# Fitting a helical minibinder to a cyclophilin-like fold

The surface covered by this binder was a patchwork of strands, loops and a short helical stretch, with aromatic rings lying among charged side chains. It belonged to a cyclophilin-like fold protein from Actinomycetes, and the binder was a helical miniprotein of 94 residues. Every structure and outcome here reflects a computer prediction, and none was measured in a lab.

Target sequence: MRHHLIPAAALLLAVTACTAETTRPSPSASSSGRTTTMNLRLTVDGHPVAATLDDSAAARDFAALLPLTLDLSDFHATERIADLPRRLSVSGSPGGAEAKAGDLAYYAPWGNLAVFYRDFPYSDGLVILGRVAESDTGRLPGAEKITIENVS

Starting binder: HPLSAGEQEQLEEDMATALELAEQIGEIKDELKRRKAEAEQAGDEETAEYYKELLKQLQNVMSLHPDYQLSGFAPAIREELRRTIAQFQEILAQ

Folding the sequences together gives this model.
Amino acid sequence: MRHHLIPAAALLLAVTACTAETTRPSPSASSSGRTTTMNLRLTVDGHPVAATLDDSAAARDFAALLPLTLDLSDFHATERIADLPRRLSVSGSPGGAEAKAGDLAYYAPWGNLAVFYRDFPYSDGLVILGRVAESDTGRLPGAEKITIENVS
Amino acid sequence: HPLSAGEQEQLEEDMATALELAEQIGEIKDELKRRKAEAEQAGDEETAEYYKELLKQLQNVMSLHPDYQLSGFAPAIREELRRTIAQFQEILAQ
Repeated sequence: MRHHLIPAAALLLAVTACTAETTRPSPSASSSGRTTTMNLRLTVDGHPVAATLDDSAAARDFAALLPLTLDLSDFHATERIADLPRRLSVSGSPGGAEAKAGDLAYYAPWGNLAVFYRDFPYSDGLVILGRVAESDTGRLPGAEKITIENVS
Repeated sequence: HPLSAGEQEQLEEDMATALELAEQIGEIKDELKRRKAEAEQAGDEETAEYYKELLKQLQNVMSLHPDYQLSGFAPAIREELRRTIAQFQEILAQ
């Protein structure tokens, strides 16, 4: 059996890449236009968390996957991410968004769910799906598993 | 000083480039996941674990560049990502 791993040296070179950072101005964005159409129940490491989905094609497509149980991982201490079983349709969604703590989002380039527990600047390819109850966002750092279901 | 028209155009081009790189990484991720799933369905645990480790390596590379999703990497970071993408693409061509 053949195994082909990326040589550790090649990955170490990527690790030593330049850390110069460029912060681009974010477009001014208002979240006041967001509309809720569906209540969700999240269970984050066994703890209930309330959430809502926006009235959008992407949010409805996400709802069609429920119920889900997903493994979470951290991304830059701002969000928890999880793979979805398939990519969502993002037709009709804006090309990107600025994230706020509590946002439930989809990152289209990577096909993953993202649940933000801190604000994050404008990102091309980010689609806001809804919100997690802000009082519960403190449960997200370090969380390992999420279950997501429709409330009926 | 506000950005000139030329500087605004360059920023928009940099954003488009960053999105293209993110999409290429997403394609690599999709293919690694597909190969992992095929190996799992075939009961080939070693091959499935190999692709699982490649997926972990890909995610680790992305987490070392905190501005990756911010629609604009510094040019040097974009070139490092191009090199990393090419390395994964070469592996997948096997």

At the outset, the binder's first helix lay along target P109 and W110, with target D83, R87 and D124 within reach. Its second helix met target H76, W110 and F120, and further contacts involved the target's N-terminal stretch. In each round, a script made swaps in the best design so far, called the template.

## Round 1: M15R+Q59M

The binder with M15R+Q59M was predicted to outbind the starting design, and it became the template. On helix 1, M15 had rested against target R24, whereas R15 lay against target Y122 and formed a salt bridge with D124. On helix 2, Q59 had only grazed target S73 and I81, while M59 met the ring of W110. Both the charge pairing and the nonpolar contact made chemical sense, so neither swap could take sole credit.

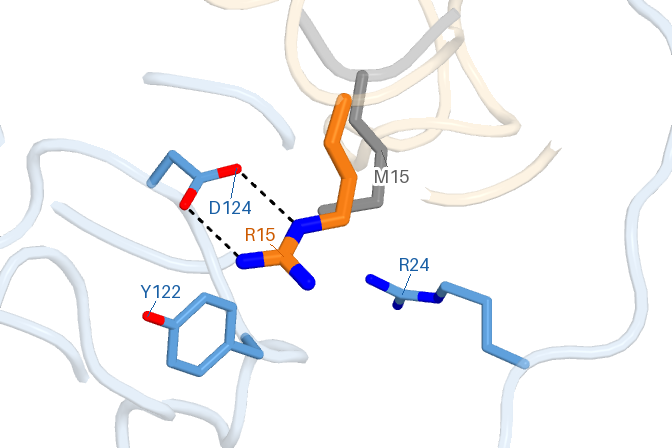
M15R near target R24, Y122 and D124, with the old side chain in gray, the new one in orange and target residues in blue. The close-ups each come from a single predicted structure, whose polar contacts are dashed; the discussion ignores those that don't recur across predictions.

## Round 2: D30W+K56E

From what the model said, D30W+K56E likely enhanced binding, and both swaps were carried forward. Binder D30, on helix 1, had formed a salt bridge with target R87. The much broader W30 spread across target P85, R86, R87 and G111 and hydrogen-bonded to the backbone of W110. Binder position 56, on helix 2, had no lasting contact before or after, which made W30 the likelier contributor, though this pair could not prove it.

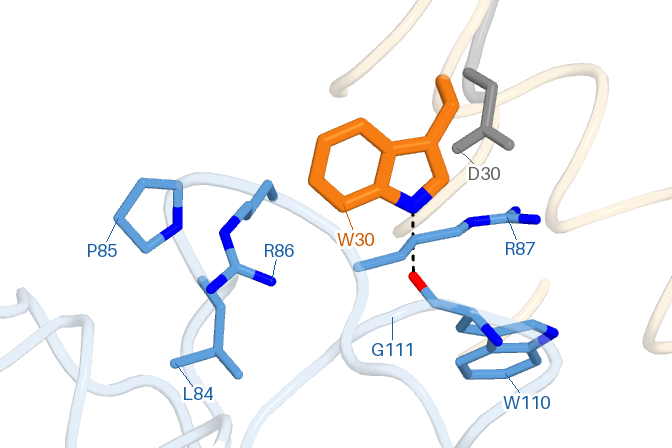
D30W with target P85, R86, R87, W110 and G111, the old binder overlaid on the new pose.

## Round 3: L19E+D67E

Per the model, binding after L19E+D67E moved sharply downward, so the template stayed. Binder L19 on helix 1 had touched target D124, and D67 on helix 2 had touched target F120. Neither glutamate kept its contact, and binder R15 lost its salt bridge. A new negative charge near target D124 may have been repelled, but the swaps were not tested separately.

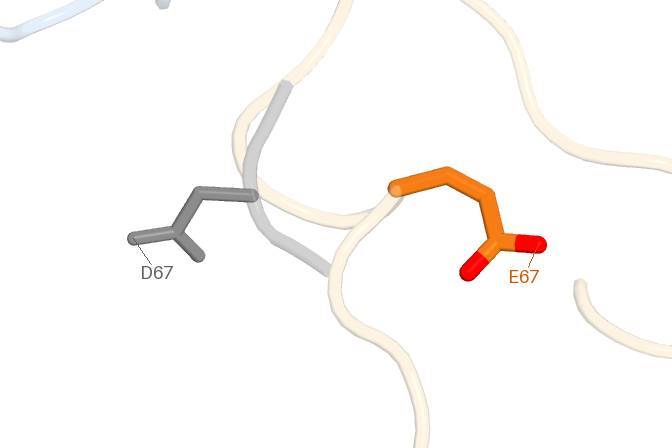
D67E, with the old binder overlaid on the new pose and no target residue near enough to draw.

## Round 4: E23K+W30F

It seemed that E23K+W30F left predicted affinity lower, and the pair was dropped. Binder position 23, on helix 1, touched target P109 with either charge. F30 reached target R87, W110 and G111, but gave up P85, R86 and the hydrogen bond to the W110 backbone. Phenylalanine's smaller ring, which lacks tryptophan's NH donor, offered a plausible explanation.

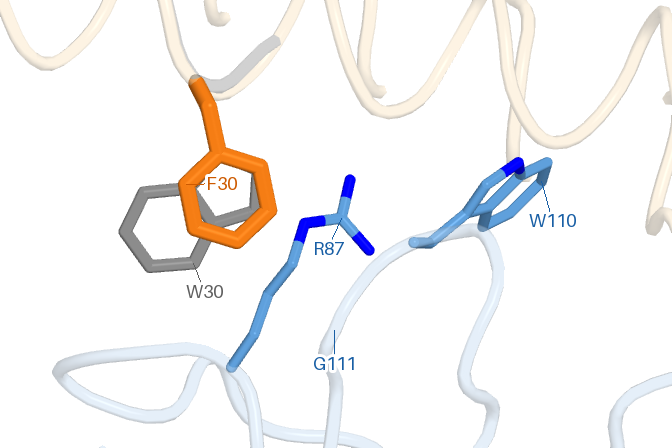
W30F with target R87, W110 and G111, the old binder overlaid on the new pose.

## Round 5: T17M

The swap was T17M, and the modelled hold on the target was neither tighter nor looser. Neither side chain at this helix 1 position engaged the target consistently. As the binder resettled, its Y68 gained contacts while its S63 and P66 lost some, perhaps an even trade. The template kept T17.

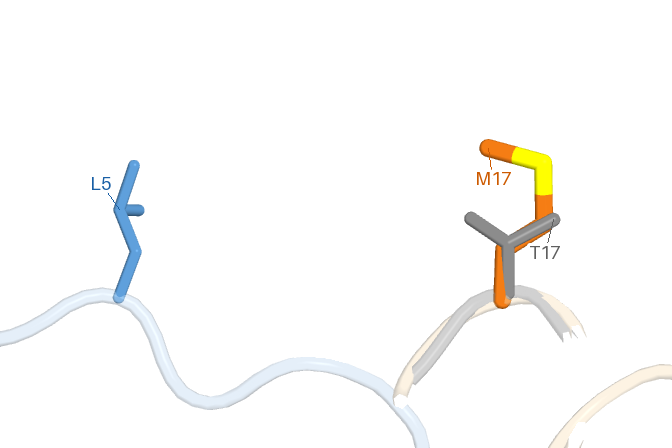
T17M shown with target L5.

## Round 6: G26K

The binder with G26K was predicted to underperform the template by a wide margin and was discarded. Binder G26, on helix 1, had made a backbone hydrogen bond with target R87. With lysine there, the model could not place the binder reliably, so there were no new contacts to read. A long, positive side chain may have crowded a close approach to the likewise positive R87.

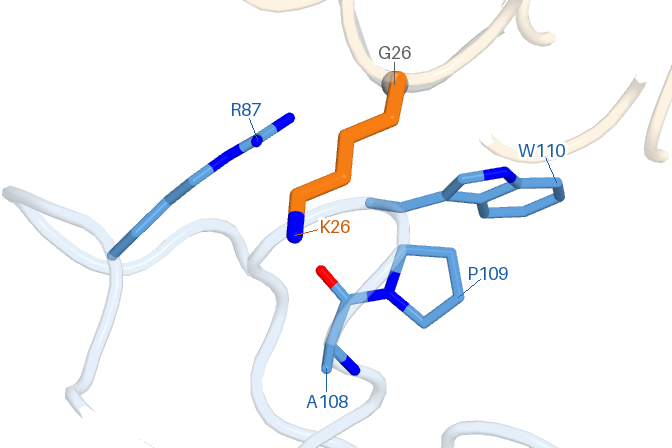
G26K overlaid on the earlier design's pose, with target R87, A108, P109 and W110.

## Round 7: R82E

Going by the model, R82E likely enhanced binding, and it joined the template. Neither residue at this helix 3 position had a stable partner on the target, so the effect was presumably indirect. In the adjusted pose, binder E27 formed a salt bridge with target R87, and binder K29 met target W110. Binder S63 traded its contact with target F75 for a backbone hydrogen bond to H76. The contacts did not reveal why the charge reversal prompted this.

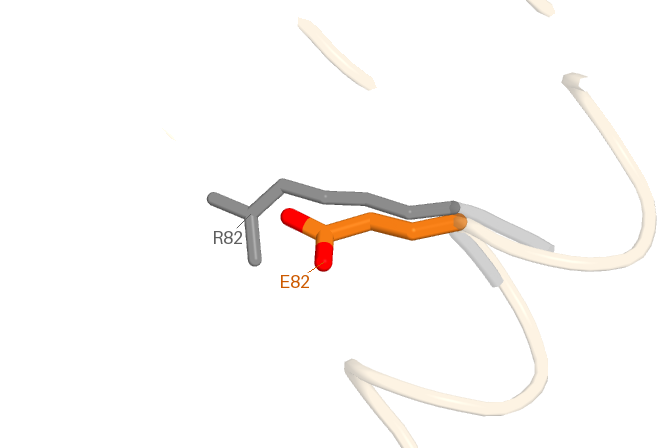
R82E, with the old binder overlaid on the new pose and no target residue within drawing range.

## Round 8: W30D+N60D

Relative to the template, computed binding after W30D+N60D moved downward, and neither swap was kept. D30 recovered its salt bridge with target R87 but surrendered the tryptophan's broad footprint, while binder G26 and E27 lost their own links to R87. Binder position 60, on helix 2, stayed out of regular contact, so suspicion fell on position 30.

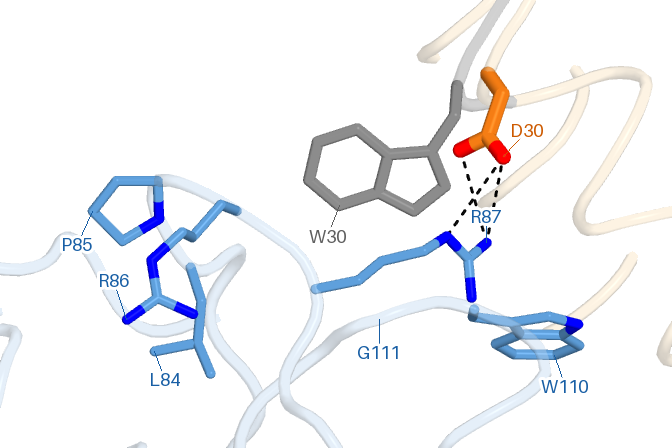
W30D among target L84, P85, R86, R87, W110 and G111.

## Round 9: W30D+Q69E

W30D+Q69E appeared to leave predicted affinity lower, so the template stood. Once more, a salt bridge to target R87 replaced the packing and hydrogen bond of binder W30. On helix 2, Q69 had no dependable contact in the template, and E69 merely brushed target P121, Y122 and S123. Either swap could have contributed to the loss.

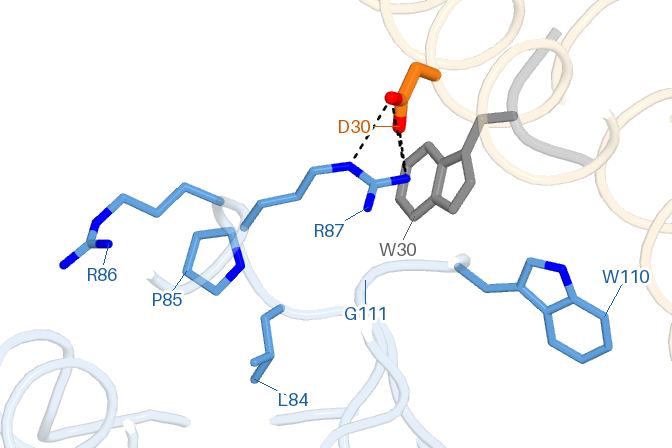
W30D beside target L84 through R87, W110 and G111.

## Round 10: R15K+F88Y

The swaps were R15K+F88Y, and the predicted hold on the target was looser, so both were dropped. K15 kept the positive charge but lost arginine's contacts with target Y122 and D124. On helix 3, binder position 88 touched target I6 with either ring. Charge alone was apparently insufficient at position 15, where arginine's longer reach and flat tip may have suited the tyrosine and aspartate better.

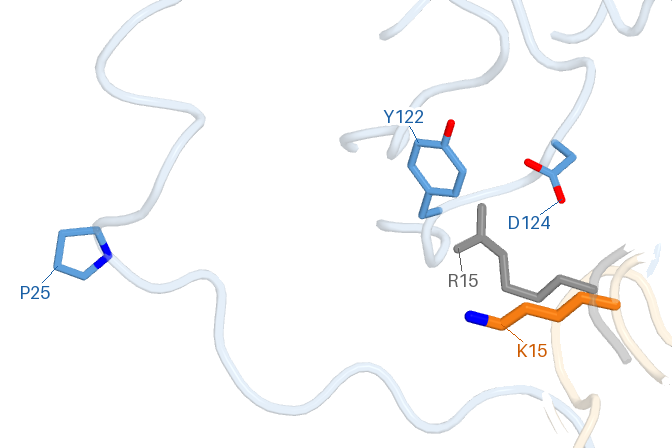
R15K with target P25, Y122 and D124.

## Round 11: R15Q+E46I

The binder with R15Q+E46I underperformed the template in the prediction and was set aside. Shorter and uncharged, Q15 left target Y122 and only skimmed D124. On helix 2, I46 lost the faint contact that E46 had made with target R2. Binder K29 and K33 also slipped away from target W110 and D83, respectively. Losing the arginine looked the likelier cause, since it had been more engaged than E46.

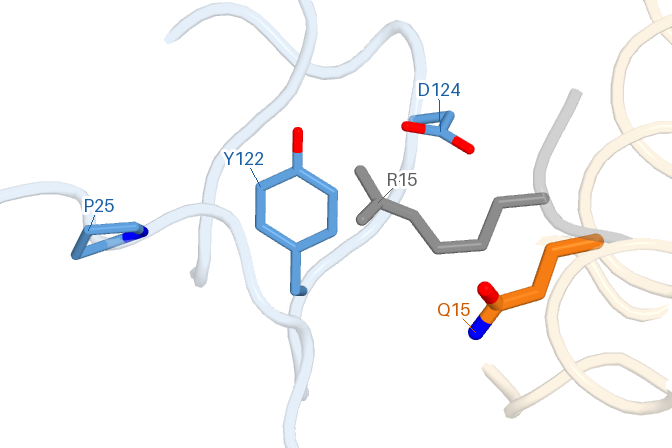
R15Q with target P25, Y122 and D124.

## Round 12: W30D

From what the model said, W30D alone likely diminished binding, and W30 stayed. Aspartate again paired with target R87 at the expense of the wider packing and the hydrogen bond to the W110 backbone. Binder G26 and E27 also let go of R87. This single swap isolated the preference for tryptophan, suggesting that covering this patch was worth more than the aspartate's charge pairing.

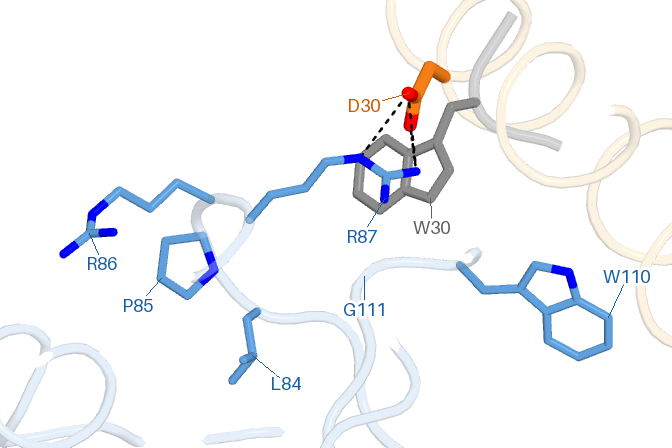
W30D facing target P85, R86, R87, W110 and G111.

## Round 13: R15K+S63V

Per the model, binding after R15K+S63V moved downward, leaving the template unchanged. V63, on helix 2, preserved serine's backbone hydrogen bond to target H76. K15 again failed to hold target Y122 and D124, and several other helix 1 contacts were lost. The repeat strengthened the inference that lysine was a poor stand-in for arginine here.

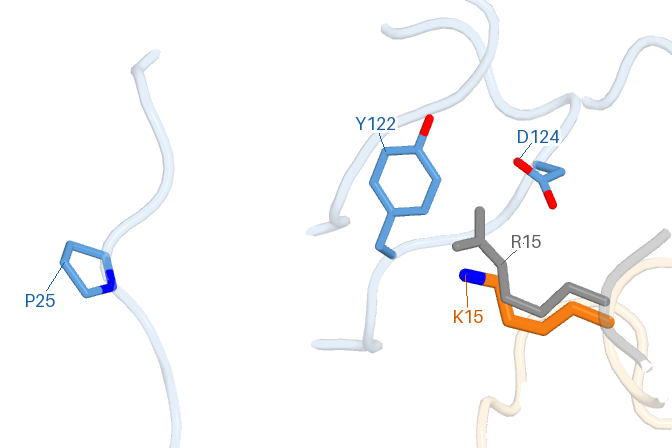
R15K near target P25, Y122 and D124.

## Round 14: R15W+L54E

It seemed that R15W+L54E left computed affinity far lower, and the pair was rejected. W15 made only glancing contact with target D124 and did not take arginine's place against Y122. On helix 2, E54 lost leucine's light touch on target H4 and L5. A charge in place of leucine might also have disturbed the binder's own packing, so the large drop could not be pinned on either swap.

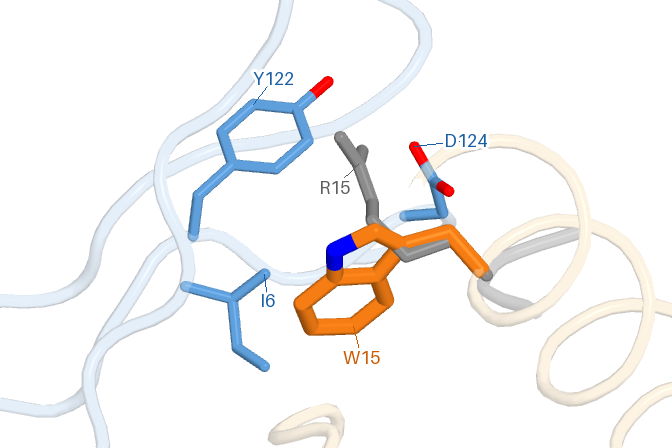
R15W with target I6, Y122 and D124, the old binder overlaid on the new pose.

## Round 15: Q69E

The swap was Q69E, and the modelled hold was looser, so it was not adopted. Binder Q69 had lacked a firm contact, and E69 only just reached target P121. Elsewhere, binder Y50 parted from target H4. The new charge may have approached the interface without finding a polar partner, although these small changes explained little.

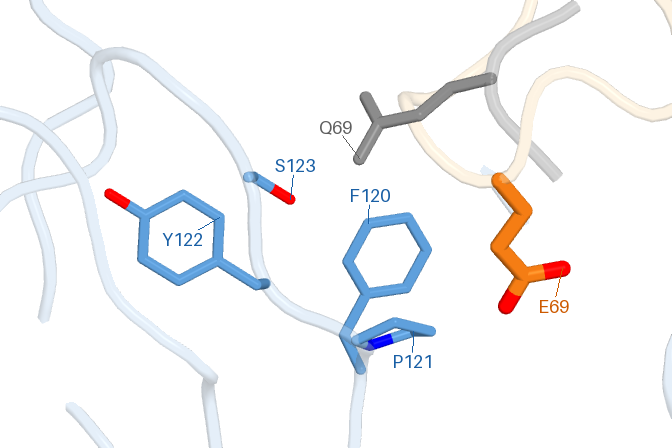
Q69E with target F120, P121, Y122 and S123.

## Round 16: P66A+Q69E

The binder with P66A+Q69E was predicted to outbind the template and replaced it. Neither P66 nor Q69 had been holding the target reliably. Now A66 nestled against target F75, H76 and F120, while E69 lay against target F120 and hydrogen-bonded to S123. Binder A22, M62 and D67 gained contacts too, although binder R15 lost its salt bridge, and G26 and E27 their bonds to target R87.

Since Q69E alone had fared worse, P66A made the difference in this pairing. Removing a rigid proline may have let helix 2 settle so that the glutamate found a partner. P66A was not tried by itself, so whether E69 added anything remained open.

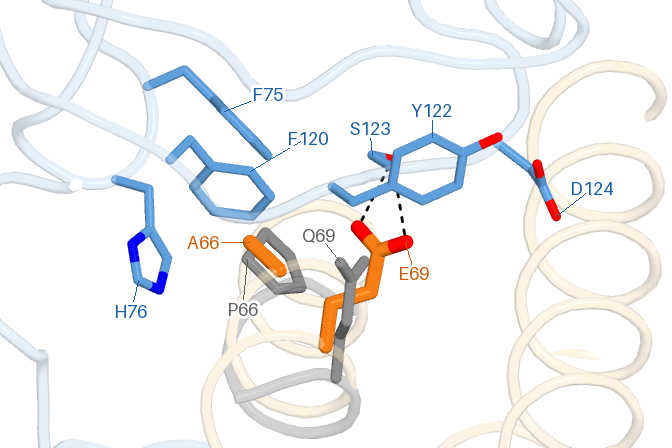
P66A+Q69E with target F75, H76, F120, Y122, S123 and D124.

## Round 17: Y50N+N60W

Going by the model, Y50N+N60W likely had no real effect on binding, and the template was retained. Neither helix 2 position kept up a contact with the target before or after. The added tryptophan presumably offered little because it had no target surface to lie on.

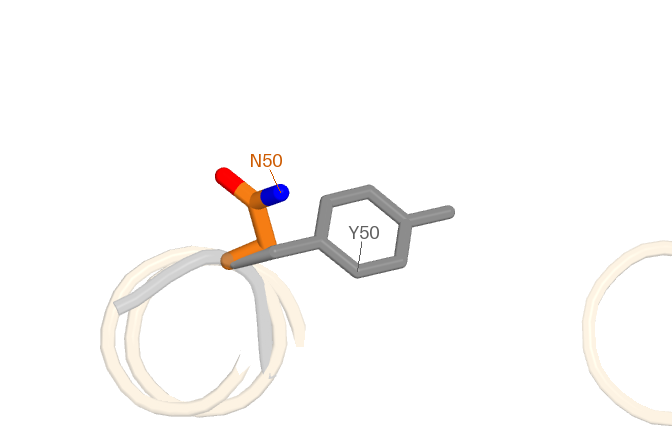
Y50N, with the old binder overlaid on the new pose and no target residue close enough to show.

## The final design

The best design came from round 16 and carried M15R+D30W+K56E+Q59M+P66A+Q69E+R82E. It was predicted to bind far better than the start, with a confidently modelled interface.

Final binder: HPLSAGEQEQLEEDRATALELAEQIGEIKWELKRRKAEAEQAGDEETAEYYKELLEQLMNVMSLHADYELSGFAPAIREELERTIAQFQEILAQ

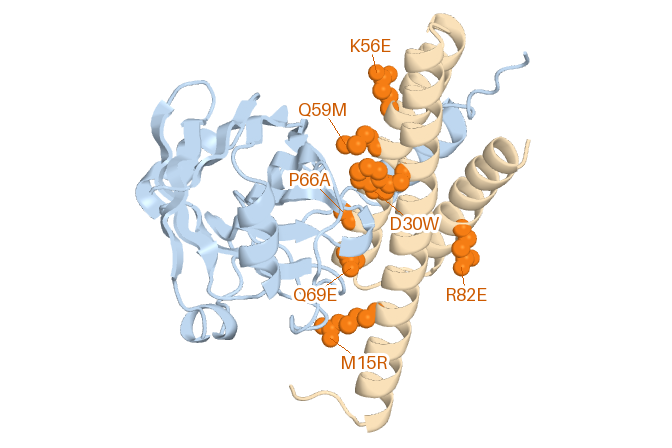
The whole final complex, with the target in pale blue, the binder in pale orange and side chains that differ from the start as orange spheres.

## What this target wanted from a binder

The predictions favored a binder that surrounded target W110, using A22, I25, K29 and W30 from helix 1 and M62 and H65 from helix 2. Tryptophan at binder position 30 was the best-supported choice, offering both a broad ring and a hydrogen bond donor. Nearby, the positive binder residues K29 and K33 paired with target D83.

Toward target Y122 and D124, the favored designs had arginine at binder position 15 and leucine at 19, though neither was tested alone. The patch around target F75, H76 and F120 suited a small alanine at binder position 66, supported by D67 and L70. Binder E69, which bonded to target S123, was favored only alongside that alanine.

The predictions argued against aspartate at binder position 30 and, strongly, against lysine in place of glycine at 26. Less directly, paired swaps cautioned against phenylalanine at 30, against lysine, glutamine or tryptophan at 15, and against glutamate at 19, 54 or 67. Swaps away from the interface often changed little, but the predicted gain from glutamate at 82 showed that such positions could still matter.